# Designing an antibody Fv against the sulfur carrier protein ThiS

The target, ThiS from Gammaproteobacteria: MKIQVNEQVVEVADNTNIERLLLQLDKPLMGSAVAVNQEVITRSQWESYIINEGDNISLFQAIAGG

The starting Fv, numbered sequentially along each chain (H: heavy, L: light; target residues have no prefix): VH: EVQLLQSGAELVRPGALVKLSCKASGFTITDYYIHWVKQRPEQGLEWFGWILPEGGVTIYDPKFQGKASITADTSSNTAYLQLSSLTSEDTAVYYCAGAEDGELYIEYWGQGTSVTVSS VL: DVLMTQTPLSLPVSLGDQASISCRSSQSLLKSNGNYEVEWYLQKPGQSPKLLIYKASNRASGVPDRFSGSGSGTDFTLKISRVEAEDLGVYYCFQSNKLPPTFGGGTKLEIK

Modelled complex:
Amino acid sequence: MKIQVNEQVVEVADNTNIERLLLQLDKPLMGSAVAVNQEVITRSQWESYIINEGDNISLFQAIAGG
Amino acid sequence: EVQLLQSGAELVRPGALVKLSCKASGFTITDYYIHWVKQRPEQGLEWFGWILPEGGVTIYDPKFQGKASITADTSSNTAYLQLSSLTSEDTAVYYCAGAEDGELYIEYWGQGTSVTVSS
Amino acid sequence: DVLMTQTPLSLPVSLGDQASISCRSSQSLLKSNGNYEVEWYLQKPGQSPKLLIYKASNRASGVPDRFSGSGSGTDFTLKISRVEAEDLGVYYCFQSNKLPPTFGGGTKLEIK
Repeated sequence: MKIQVNEQVVEVADNTNIERLLLQLDKPLMGSAVAVNQEVITRSQWESYIINEGDNISLFQAIAGG
Repeated sequence: EVQLLQSGAELVRPGALVKLSCKASGFTITDYYIHWVKQRPEQGLEWFGWILPEGGVTIYDPKFQGKASITADTSSNTAYLQLSSLTSEDTAVYYCAGAEDGELYIEYWGQGTSVTVSS
Repeated sequence: DVLMTQTPLSLPVSLGDQASISCRSSQSLLKSNGNYEVEWYLQKPGQSPKLLIYKASNRASGVPDRFSGSGSGTDFTLKISRVEAEDLGVYYCFQSNKLPPTFGGGTKLEIK
């Protein structure tokens, strides 16, 4: 199925949850925040939140120190 | 017994930078989202960002990106708000506020810090 | 951004009256899990805001049962069954469902 992640089209398997998406995109679980269709999904919900086709996902990352 | 204690009032000039602190007691800030909320004189409340101190991720209202920088120091149990390039529009009371991890509603509020930008 | 429109802006009441404050959102606030993240806060003069109602209808700890919240979709209501002097101040609705979270403009409850 196709979704958007930070305005880029990404293809994921059916029944992908948010945690699996972060792993597929090589994003740190502890340094990330996620919104789906502008709705914040808290970290405790990532394993149970099933992504739907056409979802608009925003990923937020902690800024690495410089 | 949960408290958020904010730093004292600031009187600053336009163009200056100020860093406000928000020290938690009775809880560990890594178990919370720490929000920041602005209230201009005789005006309403305006949310502008939060940090999840565990991991350090922040989300800002786009209107405040570049103006505000939210950080946390988990070893001192303190969150910070830095405001840059201050103008009269930044004169306000700034609140820090806490929501338990996994919850989105704000439950605990600091007492607020008054920032006055005066030339 | 979700616009939260509160009415009325000012609500003069007599002690013991019922009071009703409306908050309307510019888009549905129904979450994917079927719940609402809509809150009500009271800010008394010279104080920081305090949580009254969370998730549209749940009273926070220590909040008297004369306060109740209700609503769905785009329409949310805070009711006070018998206004007391300690209830005076400005009431704000807040949505934490959609980014960015937004407050309503406030409703000032005052004794006439």

All structures and binding outcomes here are computed predictions, with no experimental measurements behind them.

## CDR-H2 and CDR-L3

The first trial makes two mutations in the starting design, our parent: G to Y at position H:55 and T to L at position H:58. The glycine grazes M30, G31 and A62, and the threonine grazes F60. Would you rate the pair helpful or harmful?

Harmful, the prediction says. H:Y55 settles against M30 and G31, and H:L58 only brushes F60, but existing contacts with T42, M30 and Q61 disappear. The added bulk may displace its neighbours.

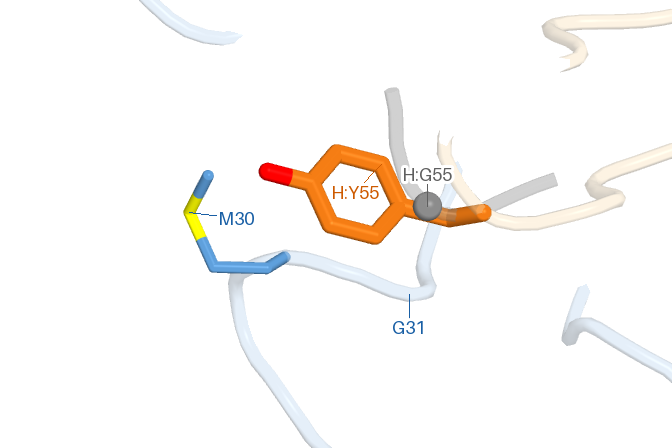
G to Y at position H:55 beside M30 and G31, with the old side chain gray, the new one orange and target residues blue. Throughout, dashed lines are the polar contacts of just the one model drawn; only those that persist from model to model count as bonds in the text.

Now take T to I at position H:58 with K to V at position L:98, where the lysine lies against Q38 and hydrogen-bonds to the backbone of N37. How does engagement with the target change?

It is predicted to weaken sharply. H:I58 has no lasting contact, and L:V98 hardly reaches Q38. Valine may be too short, though either mutation could be responsible.

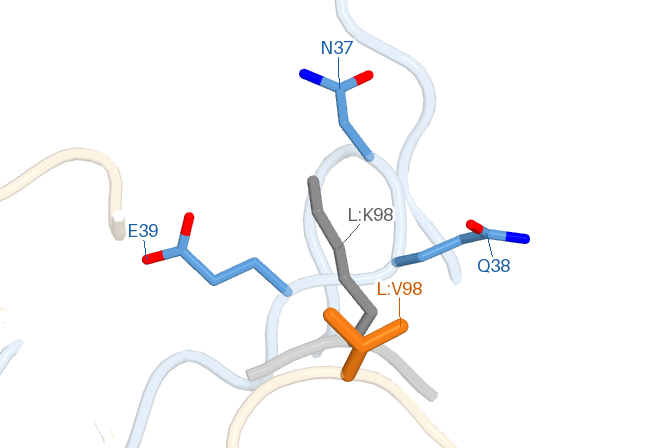
K to V at position L:98, with N37, Q38 and E39.

H:L104 aside, V40 has another leucine partner: L:L99, which also rests on F60 and forms a backbone-to-backbone hydrogen bond with Q38. With L to Y at position L:99, is it true that the binder falls short of the parent?

True, it is expected to bind less well. Tyrosine keeps the hydrogen bond and F60 but loses V40. A flat ring probably fits this patch less snugly than branched leucine.

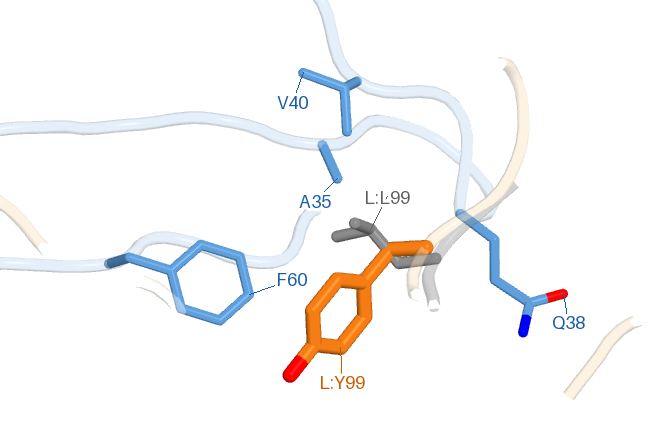
L to Y at position L:99, with A35, Q38, V40 and F60.

## The heavy chain's contacts with V40, R43 and F60

H:L104, in CDR-H3, lies across V40 and T42. Does L to G at position H:104 leave binding much as it is?

No, predicted binding deteriorates badly. Glycine makes no stable contact with the target. Removing the side chain presumably uncovers nonpolar surface, and may also loosen the loop.

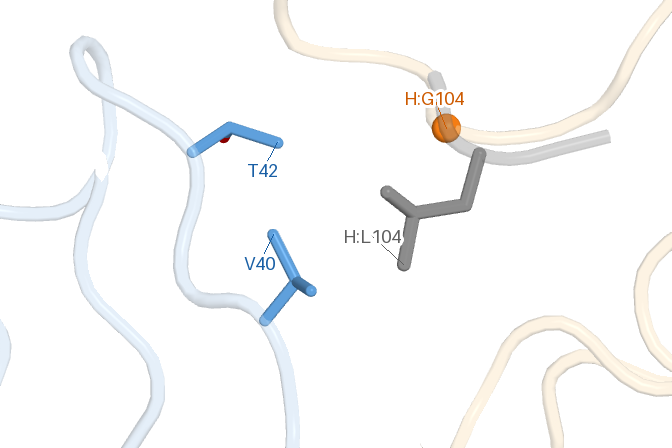
L to G at position H:104, with V40 and T42.

H:I59 sits against the ring of F60. How would you rate I to N at position H:59?

Very harmful, most likely. The model can no longer place the binder with confidence. Asparagine is similar in size, so the likely trouble is a polar amide facing a ring that cannot satisfy its hydrogen bonds.

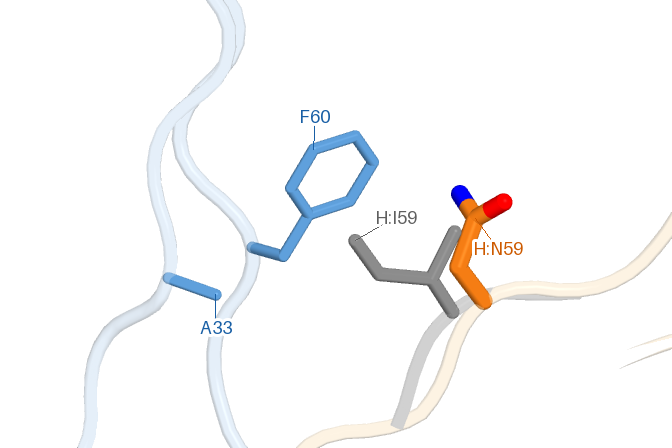
I to N at position H:59, with A33 and F60.

H:V57 nestles between two stretches of the target, G31 to A33 and F60 to A62. What does V to R at position H:57 do to engagement?

Predicted engagement falls steeply, and no reliable bound arrangement emerges. A site that encloses a small valine probably has neither room for arginine nor a partner for its charge.

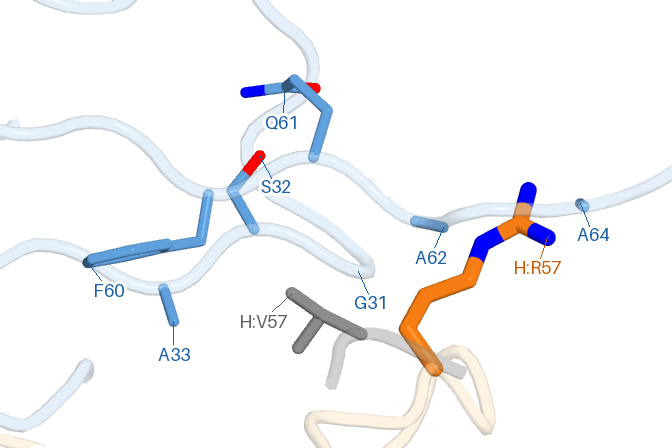
V to R at position H:57, with G31 to A33, F60 to A62, and A64.

Consider E to R at position H:54 with L to V at position H:104. The glutamate touches M30 and forms a salt bridge with R43, while the leucine covers V40 and T42. Does the binder lose ground?

Yes, it is predicted to bind far less well, and its placement becomes uncertain. Arginine could repel R43, and valine could fall short of leucine's partners. This trial cannot separate the two.

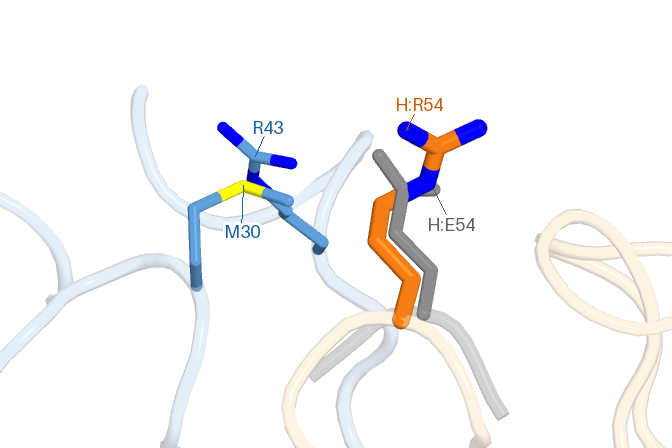
E to R at position H:54, with M30 and R43.

## Along the stretch from N37 to Q45

This trial pairs G to D at position H:102, which skims T42 and S44, with K to L at position L:98, which contacts N37 and Q38. Is the effect negligible?

No, predicted binding improves, and this design becomes the parent. H:D102 still only skims its neighbours, while L:L98 gives up the N37 hydrogen bond and lies against Q38 and E39. H:E54 gains a backbone hydrogen bond to R43, and H:D101 loses its salt bridge there. Leucine's packing may help, but the credit belongs to the pair.

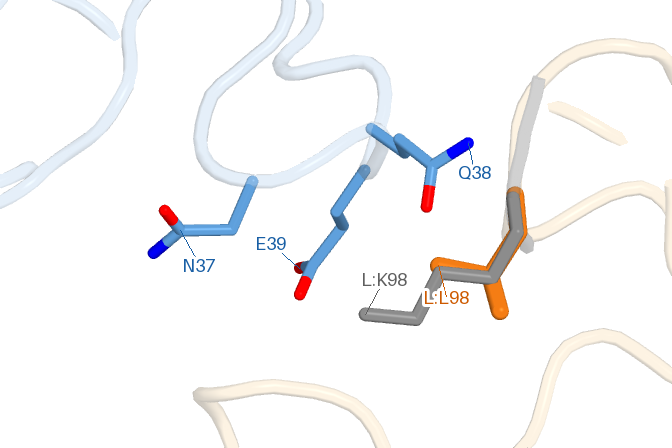
K to L at position L:98, with N37, Q38 and E39.

Next come D to E at position H:102, close to T42 and S44, and L to F at position L:99, on Q38, V40 and F60. Beneficial, harmful or neutral?

Strongly harmful, by prediction. H:E102 hydrogen-bonds to S44, and L:F99 keeps all of leucine's partners. Elsewhere, H:Y33 leaves T42 and H:V57 trades A33 for G31. These shifts hardly explain so large a drop, although a ring at L:99 is again a suspect.

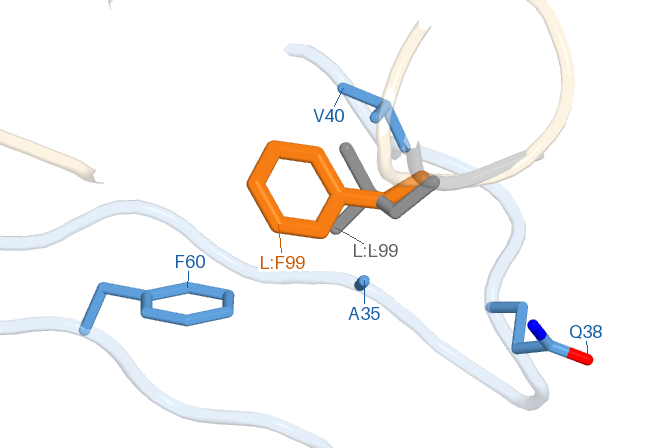
L to F at position L:99, with A35, Q38, V40 and F60.

L:K31, in CDR-L1, leans on E39, and L:L98 on both Q38 and E39. How do K to R at position L:31 and L to S at position L:98 alter engagement?

They weaken it in the model. Arginine keeps E39 and adds a hydrogen bond to the V40 backbone, but serine scarcely meets Q38, and H:Y33 slips off T42. The lost packing may outweigh the new bond.

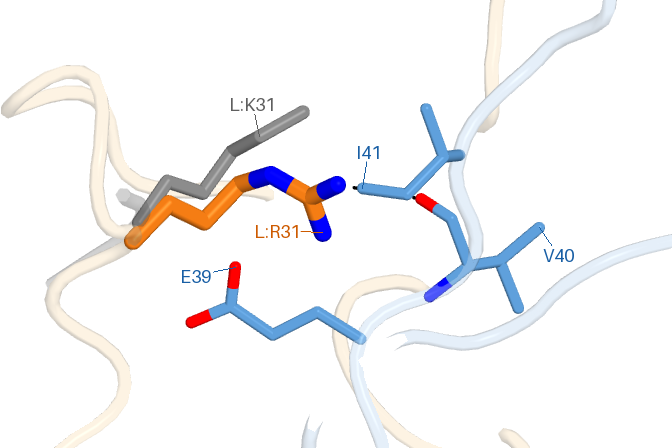
K to R at position L:31, with E39, V40 and I41.

Take L to E at position H:52, which rests against R43, with L to Y at position H:104, on V40 and T42. Is the result a poorer binder than the parent?

Yes, it is expected to bind less well. H:E52 forms a salt bridge with R43, and H:Y104 keeps its packing while hydrogen-bonding to Q45 and the V40 backbone. However, the backbone bonds of H:E54 to R43 and L:N97 to V40 vanish, along with H:Y33's contact with T42. The new bonds seem to come at the expense of the existing fit.

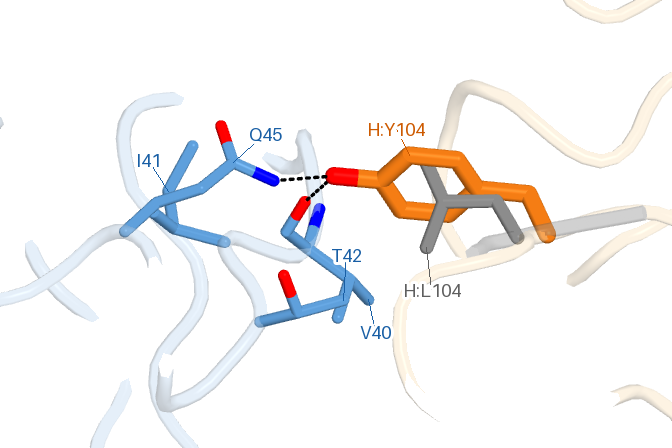
L to Y at position H:104, with V40, I41, T42 and Q45.

## Around F60 and R43

Both H:I59 and L:L99 touch F60, and the leucine also meets V40 and Q38. With I to E at position H:59 and L to A at position L:99, does binding stay about the same?

No, it is computed to be far worse. Glutamate still touches F60, but alanine retains only the backbone bond to Q38. H:D101 and H:D102 gain polar contacts with R43 and S44, while H:Y33, H:L52 and H:E54 lose contacts. Both mutations take nonpolar cover from F60, a plausible cause.

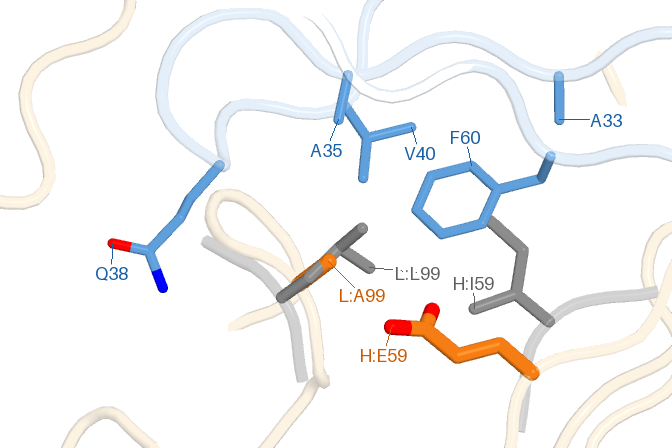
L to A at position L:99 and I to E at position H:59, with A33, A35, Q38, V40 and F60.

H:E54 touches M30 and has its backbone bond to R43, and H:I59 rests on F60. How would you rate E to D at position H:54 together with I to V at position H:59?

Beneficial, the model says, and the pair is carried forward. Each side chain loses a carbon while keeping its chemistry and its partners. The fit may be easier, but the contacts do not explain the gain.

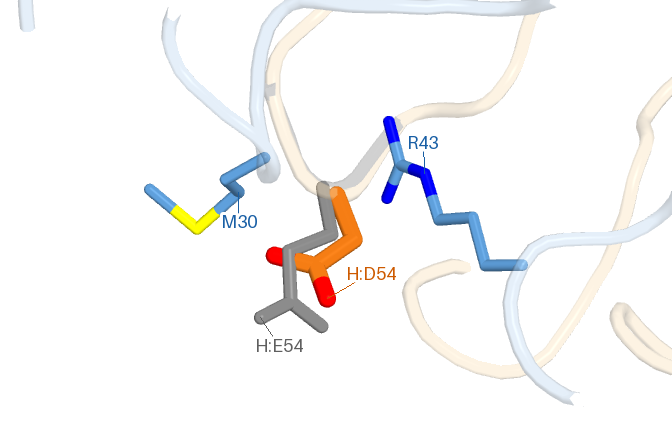
E to D at position H:54, with M30 and R43.

H:D101 now makes only glancing contact with T42. How does D to E at position H:101 affect engagement?

Predicted engagement is about the same, so the parent stays. Glutamate reaches R43 to form a salt bridge, and H:D102 hydrogen-bonds to S44. Such bonds may barely repay the cost of shedding water.

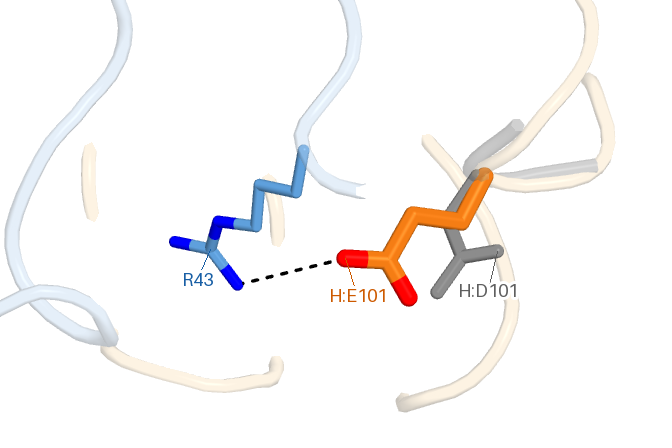
D to E at position H:101, with R43.

## CDR-H3 and CDR-L1

H:D102 brushes T42 and S44. With D to N at position H:102, does the binder fall behind?

No, it is predicted to bind about as well, and the parent is kept. Asparagine makes the same light contacts, while L:K31 picks up a salt bridge with E39. The negative charge at H:102 appears dispensable.

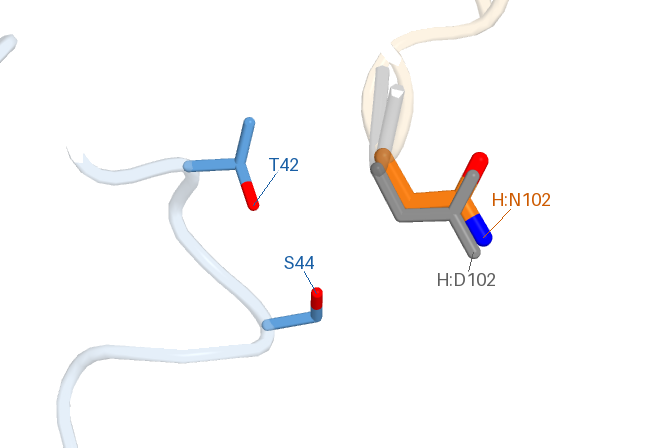
D to N at position H:102, with T42 and S44.

L:K31 lies against E39. Does K to N at position L:31 make little difference?

It does make a difference: predicted binding improves, giving a new parent. Asparagine hardly touches E39, and L:L98 loses Q38, but L:N33 now hydrogen-bonds to Q45 and L:N97 gains a bond to the V40 backbone. The shorter side chain may let its neighbours settle closer.

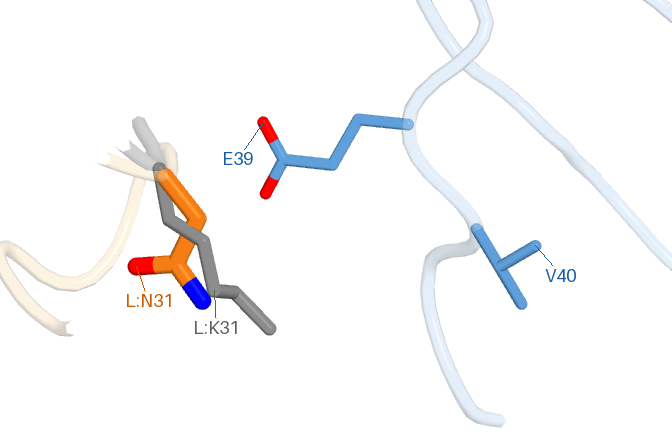
K to N at position L:31, with E39 and V40.

## R43, A62 and the heavy loops

H:D54 has a backbone bond to R43, and H:D101 grazes T42. How would you rate D to E at position H:54 with D to E at position H:101?

Neutral, most likely, so neither is kept. H:E54 holds the bond and touches M30, H:E101 pairs with R43, and H:D102 bonds to S44, while H:V57 loses A62. Either acid seems acceptable at both positions.

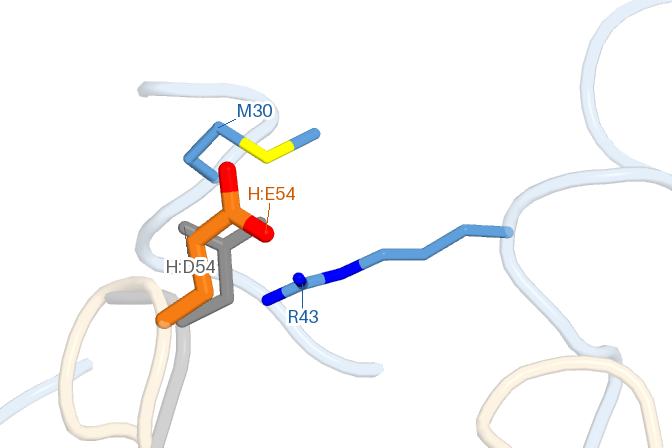
D to E at position H:54, with M30 and R43.

H:G56 just brushes A62. How does G to I at position H:56 change engagement?

It is predicted to weaken. Isoleucine barely meets A62 either, and H:V57 loses A33 and A62 while gaining G31. H:D54 swaps its backbone bond to R43 for a salt bridge, and H:D102 bonds to S44. Glycine probably permits a loop shape that seats H:V57 well.

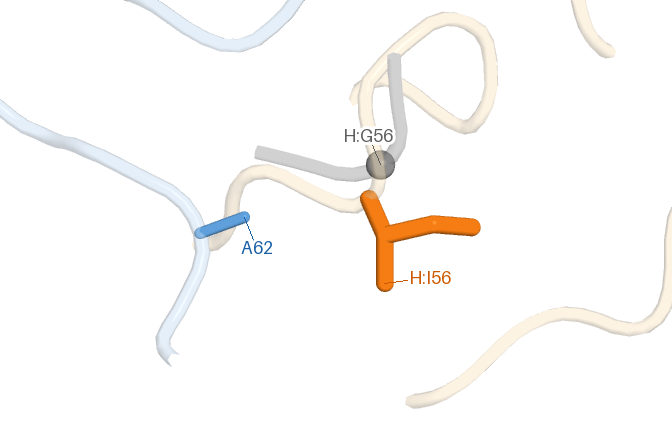
G to I at position H:56, with A62.

## What ThiS wants from a binder

The best design overall carries H:D54, H:V59, H:D102, L:N31 and L:L98. It has a confidently modelled interface and is predicted to bind far better than the start.

Its sequence: VH: EVQLLQSGAELVRPGALVKLSCKASGFTITDYYIHWVKQRPEQGLEWFGWILPDGGVTVYDPKFQGKASITADTSSNTAYLQLSSLTSEDTAVYYCAGAEDDELYIEYWGQGTSVTVSS VL: DVLMTQTPLSLPVSLGDQASISCRSSQSLLNSNGNYEVEWYLQKPGQSPKLLIYKASNRASGVPDRFSGSGSGTDFTLKISRVEAEDLGVYYCFQSNLLPPTFGGGTKLEIK

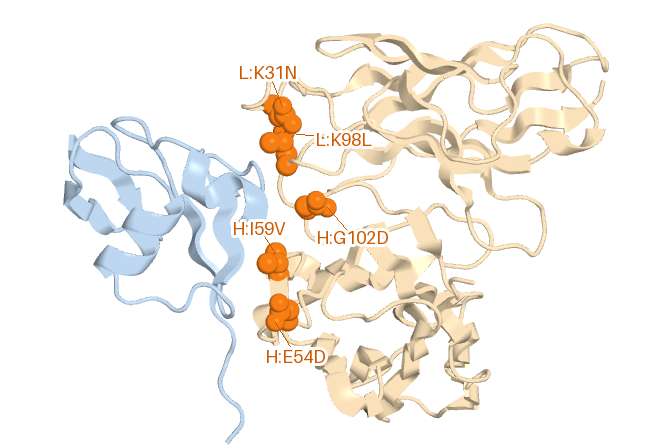
The final complex, with the target pale blue, the binder pale orange and side chains that differ from the start as orange spheres.

The predictions favor aliphatic side chains of the right size over the target's nonpolar surface. That means valine at H:57 among S32, A33 and F60 to A62, and valine or isoleucine at H:59 on F60. It also means leucine at L:99 on V40 and F60, and at H:104 on V40 and T42. Leucine at L:98, against E39, did well in a pair. H:W50 adds packing on A33 but was never varied.

Hydrogen bonds frame this core: L:L99 to Q38, L:N97 to V40, L:S32 to E39, L:N33 to Q45 and H:D54 to R43. Many use backbone atoms, so loop position probably matters as much as side-chain identity. The predictions favor asparagine over lysine at L:31, accept either acid at H:54, and accept aspartate or asparagine at H:102.

They argue against polar or charged residues at H:57 and H:59, rings at L:99 and stripping the side chain from H:104. Bulk in place of the CDR-H2 glycines and arginine facing R43 also look unwise, though H:55 and that arginine were tried only in pairs. Added salt bridges to R43 bring no predicted gain in these trials, so the modelled fit of the core deserves priority.